# Side-chain swaps in a minibinder for FabZ

The target is 3-hydroxyacyl-[acyl-carrier-protein] dehydratase FabZ from Bacteroidota.

Target sequence: MEVYIPEFMIFPVDDILSLIPQQPPFVMVSKLLQADELNARSSFLICMDNVLVKNNTFQEAGLLENMAQTAALWAGYMAKEENRPVSVAYIGAIKNLEIYKLPIINDELITEITIENQIFGMTVFSGRVWHDKNLLAQCEMKVFISNKQDTM

Starting binder: MKRRRYEVELVGVEPPPTTEEEVEEQYKKLEEIVKEALEEDDEEGIRVYPLPIAAPSAPGPALLFFRLRRID

Modelled complex:
């Protein structure tokens, strides 16, 4: 008798492309370091050829993408842990974006998101991006996440 | 060192692609848009922002376009 031990995700998760719909070159996360029902933490190594790098510096839109994609990692992780298809999500608003410093190539970012509120399919995330324990950026995101039915 | 604050406004939406060919075109178009946005001398800032949408019936994501405008 053979028992198949199902594969489950162990942190850190390196296969992040299976958790989000984006593809290179627009991937702004490297690993999912931790996730639970209310939190997720990612790492991201800034490479010289990144599309959001200009003059060796990762730009404002990159920091915003990094936070948004960390929230996408959370959603993908939760869907897999619950054995359901990944939900459709729409970013409805981004508020209170503050940027303190732009990181440079070869910096490794740590990004944390927290679910602050969930009401009628709307989820409010707060996000913070760090390098070497210095806060680089933060924002709040309002995301509509729905349980969809396959149309096929 | 000094905090920069931004207002973020949704300025456009592009539906998800329907074929694998359209996914490739979408990404090439995005690369050009991002390159142009990064080279602009912007008082308001324009950023391209792909949306991470799971679309089981589509081969790629829908796109949301956000404008980042510095306000301090």

All structures and binding effects here were computed rather than measured, so they may be mistaken.

## The binder's sheet, helix and loops

The first trial applied Val8→Met + Glu31→Phe to the starting binder, the initial baseline. Val8, in the first strand, touched target Ile94 and Leu97, while Glu31, in the helix, lay against target Pro25 and Phe26. The predicted effect was negative. Met8 kept only target Ile94, Phe31 moved to target Val51, and binder Tyr27 lost its hydrogen bond to the backbone of target Gln23. Either larger side chain may have disturbed the fit.

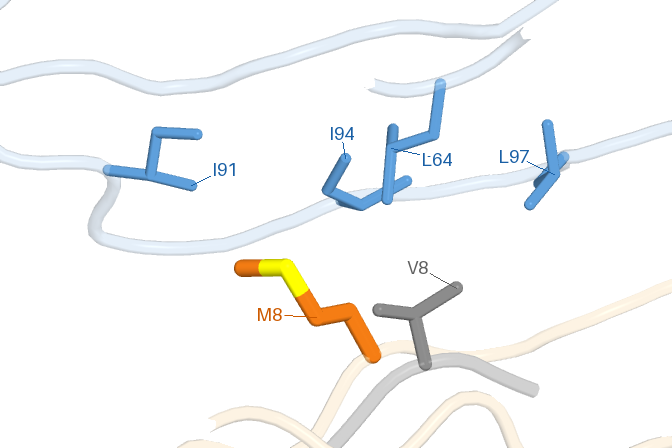
Val8→Met, with the old side chain gray, the new one orange, and target Leu64, Ile91, Ile94 and Leu97 blue. The close-ups each come from a single predicted structure, whose polar contacts are dashed; the text goes by what most predictions agree on, which may be fewer bonds.

Ile53→Tyr + Leu64→Arg changed binder residues in the second and third strands that touched target Tyr90 and Ile91, respectively. Predicted binding stayed about the same, so the baseline was kept. Tyr53 only grazed target Ala89 and Tyr90, while Arg64 met Tyr90 and hydrogen-bonded to the Ile91 backbone. The new bond may have offset looser packing.

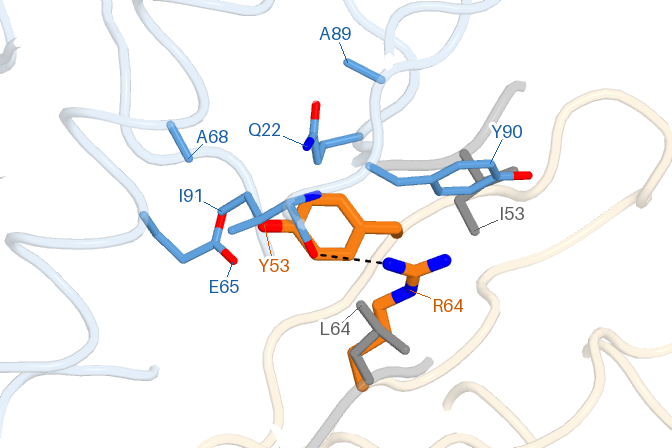
Ile53→Tyr + Leu64→Arg near target Ala89, Tyr90 and Ile91, with the old binder overlaid on the new pose.

In the helix, Val34→Leu + Leu38→Asp replaced two residues resting on target Leu52. Leu38 also touched target Gln59 and hydrogen-bonded through its backbone to target Lys54. This variant was expected to be a weaker binder. Asp38 gained a salt bridge to target Lys54 and a hydrogen bond to target Asn55, but left Leu52, and the pose shifted. The polar gains apparently could not replace the original hydrophobic fit.

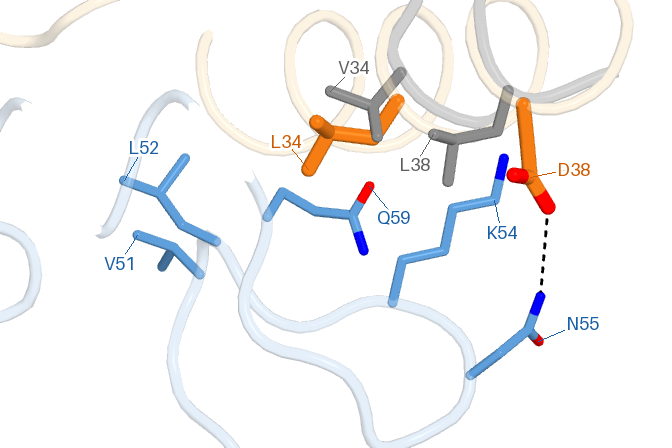
Val34→Leu + Leu38→Asp near target Leu52, Lys54 and Asn55, with the old binder overlaid on the new pose.

Next came Leu30→Ala + Tyr49→Met. Helix residue Leu30 touched target Phe26, and Tyr49, in the second strand, brushed target Glu65. The predicted effect was neutral, and neither swap was kept. Ala30 still reached target Phe26 and Met49 found target Ala61, although binder Arg4 lost its salt bridge to target Glu60. Neither original side chain seemed essential.

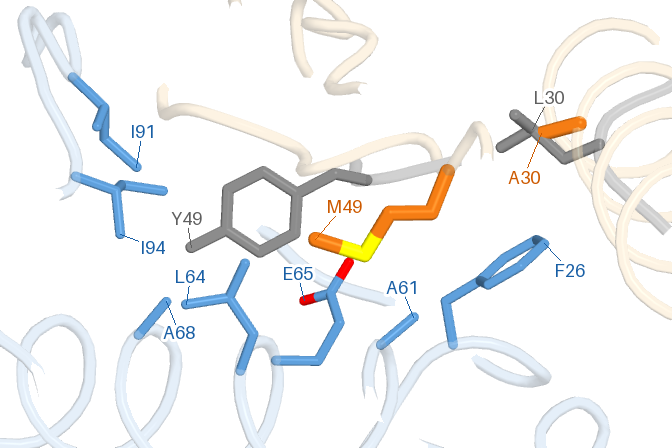
Leu30→Ala + Tyr49→Met with target Phe26, Ala61 and Glu65.

Arg3→Val + Leu64→Met altered a binder loop residue that formed a salt bridge with target Glu98 and touched target Tyr100, along with the leucine against target Ile91. Little change in binding was expected, and the baseline stood. Val3 retained only target Tyr100, while Met64 spanned target Tyr90 and Ile91. Either the salt bridge was worth little or the added packing compensated.

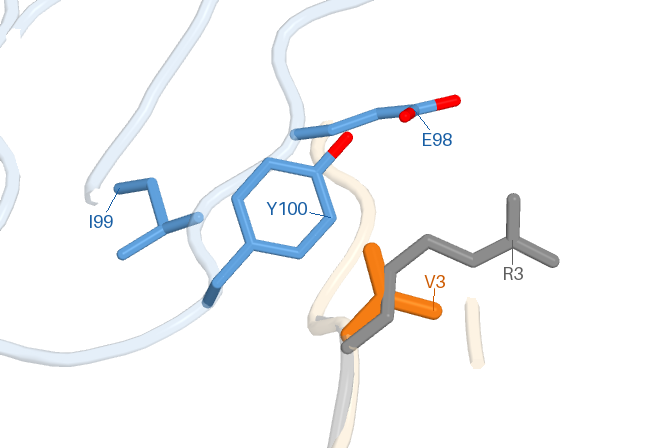
Arg3→Val beside target Glu98, Ile99 and Tyr100.

Arg3→Gln + Glu31→Asp changed the same arginine and the glutamate lying on target Pro25 and Phe26. A weaker binder was predicted. Gln3, like valine, kept only target Tyr100. Asp31 made no lasting contact, and binder Tyr27 lost its hold on target Gln23. Because losing Arg3 had been tolerated before, the shorter side chain at position 31 was the likelier cause: glutamate's extra methylene can provide packing as well as reach.

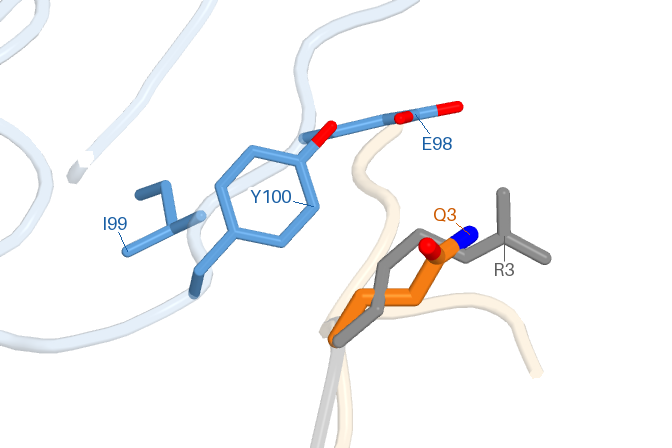
Arg3→Gln beside target Glu98, Ile99 and Tyr100.

## The second strand and its neighbours

Arg47→Tyr + Ile53→Met replaced a salt-bridge partner of target Glu60 and the residue against target Tyr90. The predicted effect was negligible, leaving the baseline in place. Tyr47 had no stable contact, and Met53 only skimmed target Pro21 and Ala89. The two original contacts probably contributed little.

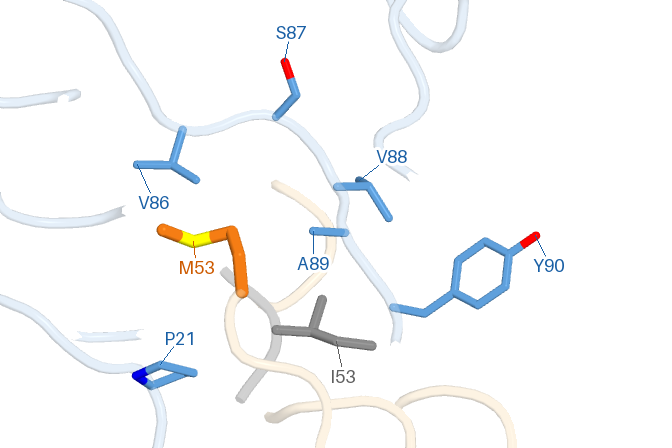
Ile53→Met near target Pro21, Ala89 and Tyr90.

Arg47→Ala + Ala54→Phe again removed that partner of target Glu60, and enlarged a loop residue touching target Val86. Binding was expected to be about the same, and the pair was set aside. Ala47 held no steady contact, and Phe54 lightly brushed target Val86, Ser87 and Val88. The ring presumably buried too little surface to help.

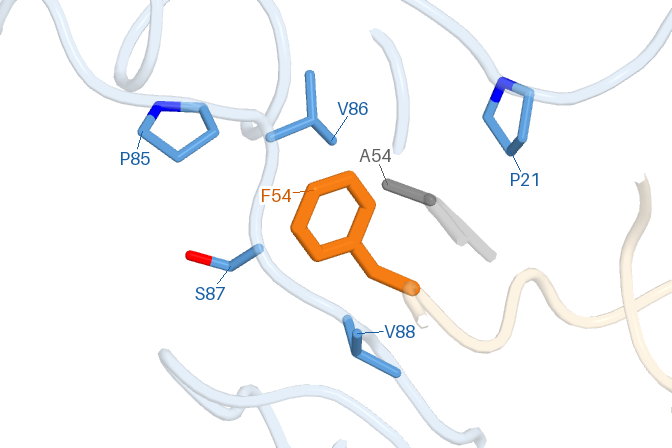
Ala54→Phe beside target Val86, Ser87 and Val88.

Leu30→Trp + Leu51→Phe put aromatic rings where leucines had touched target Phe26 and Ile91, respectively. The prediction was essentially unchanged, as was the baseline. Trp30 stayed on target Phe26, Phe51 switched to target Leu64 and Glu65, and binder Tyr27 lost target Gln23 and Pro25. With both alanine and tryptophan tolerated, size seemed to matter little at position 30.

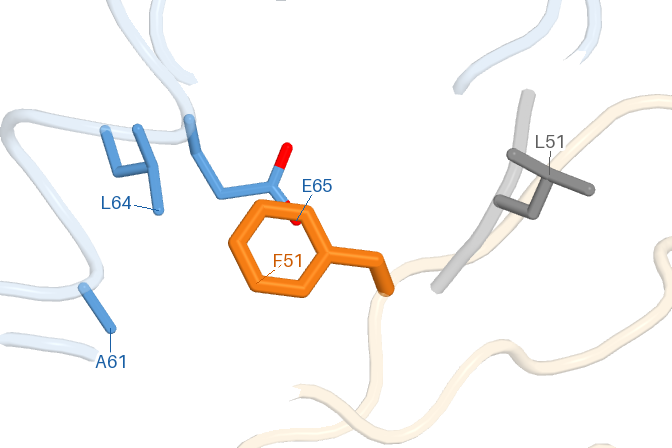
Leu51→Phe near target Ala61, Leu64 and Glu65, with the old binder overlaid on the new pose.

## Around target Leu97 and Leu52

Ala54→Lys + Leu68→Asn changed the alanine on target Val86 and a third-strand leucine lying against target Glu60 and Leu97. The predicted effect was strongly negative. The complex could not be modelled reliably, so no new contacts could explain it. One possibility was that polar asparagine removed hydrophobic packing that seated the sheet.

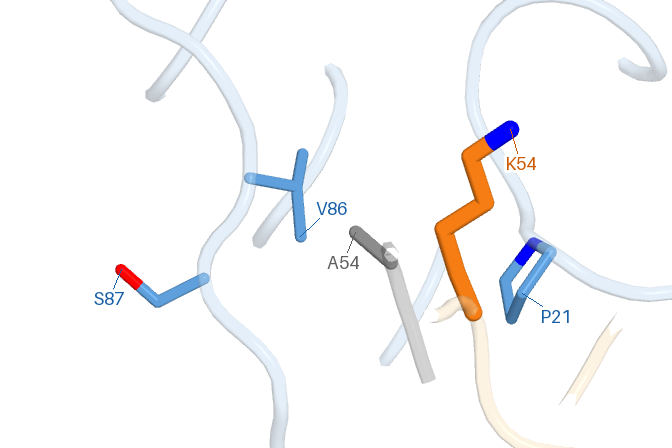
Ala54→Lys with target Pro21, Val86 and Ser87.

Met1→Leu + Leu68→Arg combined another swap of that leucine with one at the binder's N terminus, which only grazed target Tyr100. This design was expected to be a much weaker binder. Again, no trustworthy pose emerged. Neither trial isolated position 68, but both put a polar or charged group there, suggesting that its nonpolar side chain mattered.

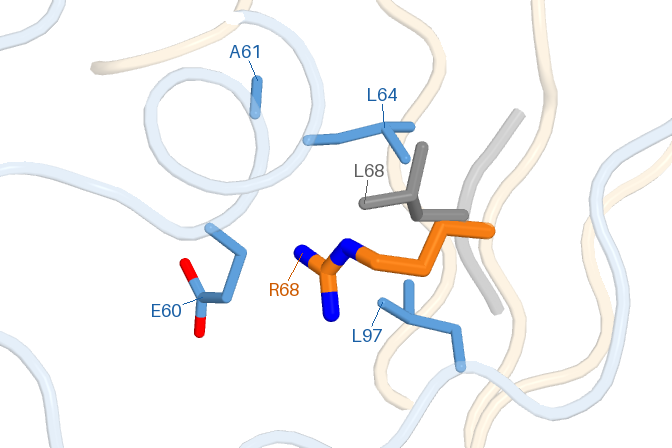
Leu68→Arg with target Glu60, Ala61, Leu64 and Leu97.

Val34→Ile + Leu38→Ser returned to the helix pair on target Leu52. Here the predicted effect was negative. Ile34 touched target Val51 and Leu52, but Ser38 reached only target Lys54, and binder Tyr27 lost its hydrogen bond to target Gln23. As with aspartate, a small polar residue at position 38 gave up target Leu52 and Gln59, which plausibly explained both results.

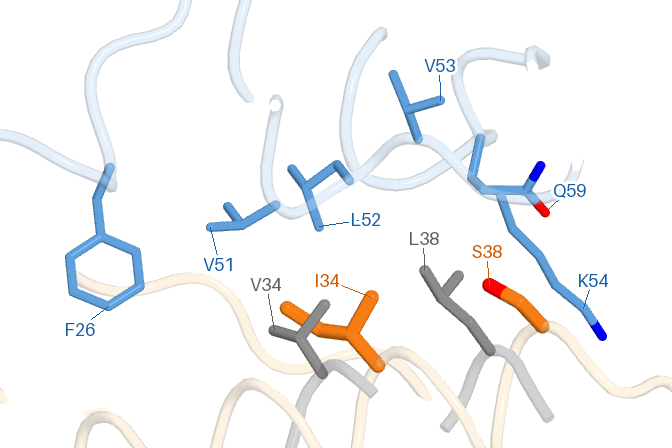
Val34→Ile + Leu38→Ser near target Val51, Leu52, Lys54 and Gln59.

## The sheet near target Gln22, Glu65 and Ile91

Pro50→Val + Pro52→Ala replaced second-strand prolines that touched target Glu65 and Gln22, respectively. The result was expected to be a stronger binder and became the new baseline. Val50 only brushed target Glu65, while Ala52 stayed against target Gln22 and added a hydrogen bond to it through its own backbone. Proline lacks an amide hydrogen and restricts backbone angles, so these swaps may have let the strand settle and bond more readily. Their separate contributions were unknown.

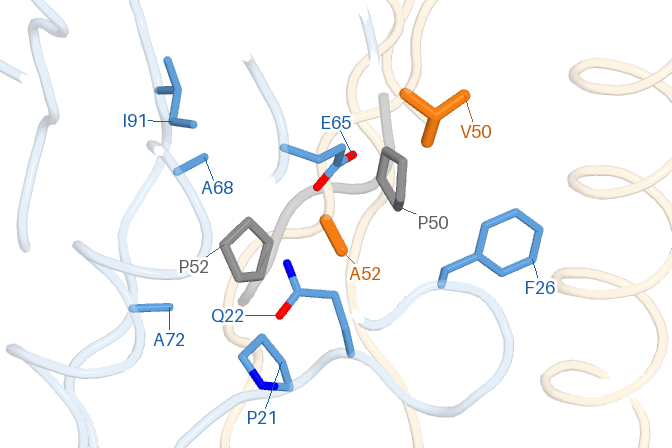
Pro50→Val + Pro52→Ala near target Gln22 and Glu65.

On this baseline, Arg47→Ser + Phe66→Arg changed an arginine bonded to target Gln59 and Glu60, and a third-strand ring resting on target Ile91 and Ile94. The predicted effect was negative. Ser47 made no lasting contact, while Arg66 still touched both isoleucines and hydrogen-bonded to the backbone of target Ile91. Since Arg47 had seemed dispensable earlier, the likelier cost was placing a charge on a hydrophobic patch.

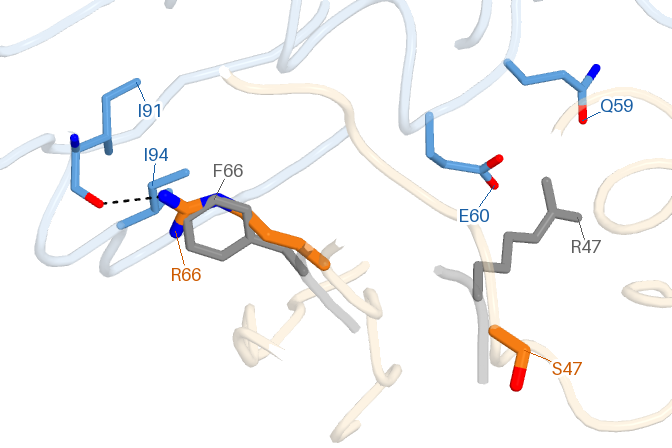
Arg47→Ser + Phe66→Arg with target Gln59, Glu60, Ile91 and Ile94.

Leu30→Met + Leu51→Glu followed. Leu30 still touched target Phe26, while Leu51 now nestled among target Leu64, Glu65, Ala68 and Ile91, with its backbone hydrogen-bonded to Glu65. A weaker binder was expected. Met30 kept its contact, but Glu51 touched only target Tyr90. Given the earlier tolerance at position 30, a carboxylate probably suited this largely nonpolar site less well than leucine or phenylalanine.

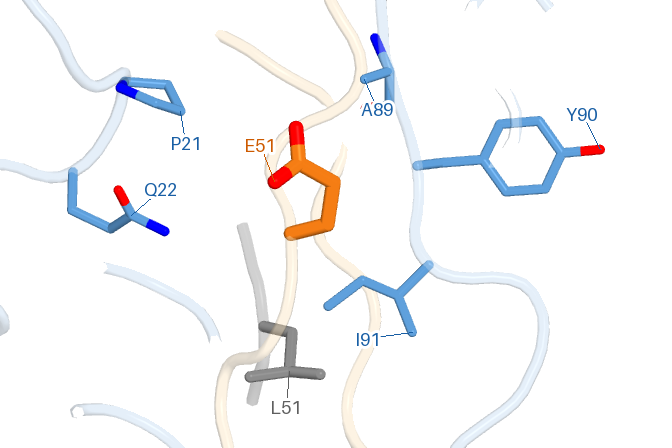
Leu51→Glu near target Gln22, Tyr90 and Ile91, with the old binder overlaid on the new pose.

Val8→Met + Arg47→Glu changed the valine on target Ile94 and Leu97 and the arginine bonded to target Gln59 and Glu60. The predicted effect was large and negative. Met8 traded target Leu97 for target Leu64, binder Leu68 also lost Leu97, and Glu47 found no steady partner. Unlike the uncharged replacements at position 47, glutamate could have repelled target Glu60, compounding a poor fit by methionine.

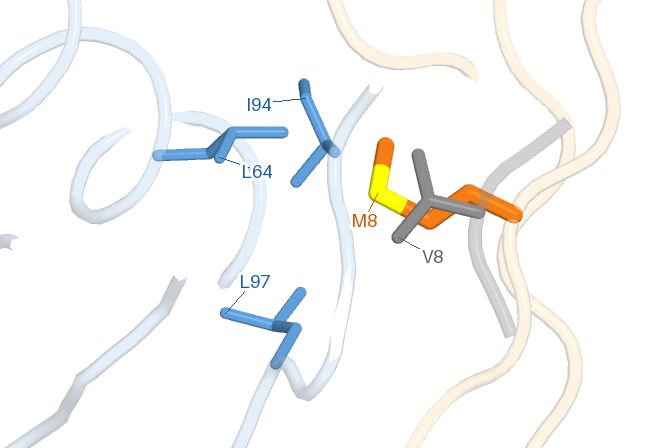
Val8→Met among target Leu64, Ile94 and Leu97.

Tyr49→Ala + Ile53→Arg replaced a tyrosine now resting on target Ala61 and an isoleucine touching target Tyr90 and Ile91. This design was expected to be a much stronger binder, and both swaps were kept. Ala49 merely grazed target Glu65. Arg53 hydrogen-bonded to the backbones of target Leu19 and Ala72, lay against target Pro21 and Val86, and paired backbone to backbone with target Ala89. Arginine's length and hydrogen-bond donors probably reached carbonyls that tyrosine and methionine had not, though those were tried with the prolines present. Removing the bulk of Tyr49 may also have helped.

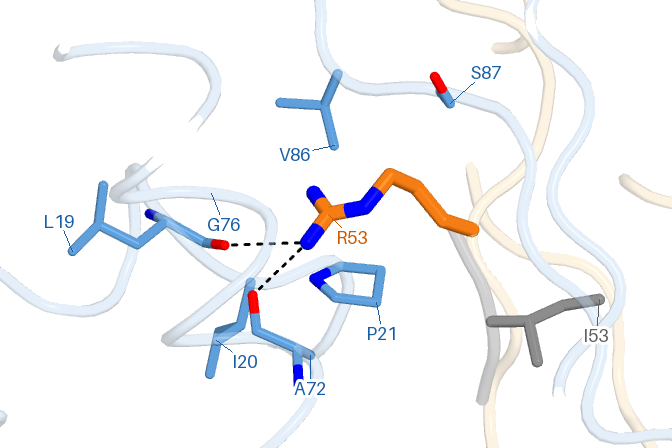
Ile53→Arg among target Leu19, Pro21, Ala72 and Val86.

## The whole interface

The best design overall carried Tyr49→Ala + Pro50→Val + Pro52→Ala + Ile53→Arg. Its interface was modelled with confidence, and it was expected to be a much stronger binder than the starting design.

Final binder: MKRRRYEVELVGVEPPPTTEEEVEEQYKKLEEIVKEALEEDDEEGIRVAVLARAAPSAPGPALLFFRLRRID

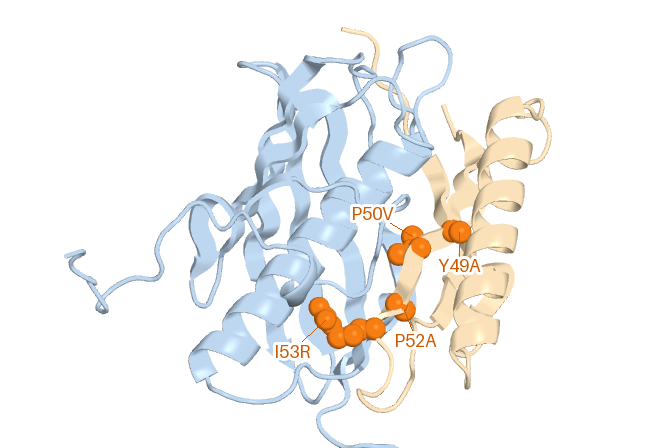
The final complex, with the target pale blue, the binder pale orange and the side chains that differ from the start as orange spheres.

The predictions favored a second strand that could hydrogen-bond to the target through its backbone, with valine and alanine replacing the prolines at binder positions 50 and 52. They also favored a small residue at 49 together with an arginine at 53 reaching the backbone of target Leu19 and Ala72. All swaps came in pairs, so preferences at single positions remain inferences.

Elsewhere, they favored keeping hydrophobic side chains: binder Val8, Phe66 and Leu68 over the patch formed by target Ile91, Ile94 and Leu97, binder Val34 and Leu38 on target Leu52, and a nonpolar residue at binder position 51. Binder Tyr27 and Glu31 appeared to hold the helix against the target loop from Gln23 to Phe26, while binder positions 3, 30 and 64 were more forgiving.

The predictions argued against polar or charged replacements at binder positions 38, 51, 66 and especially 68, even where new hydrogen bonds formed. They also disfavored designs with methionine at 8, aspartate or phenylalanine at 31, or a negative charge at 47 near target Glu60.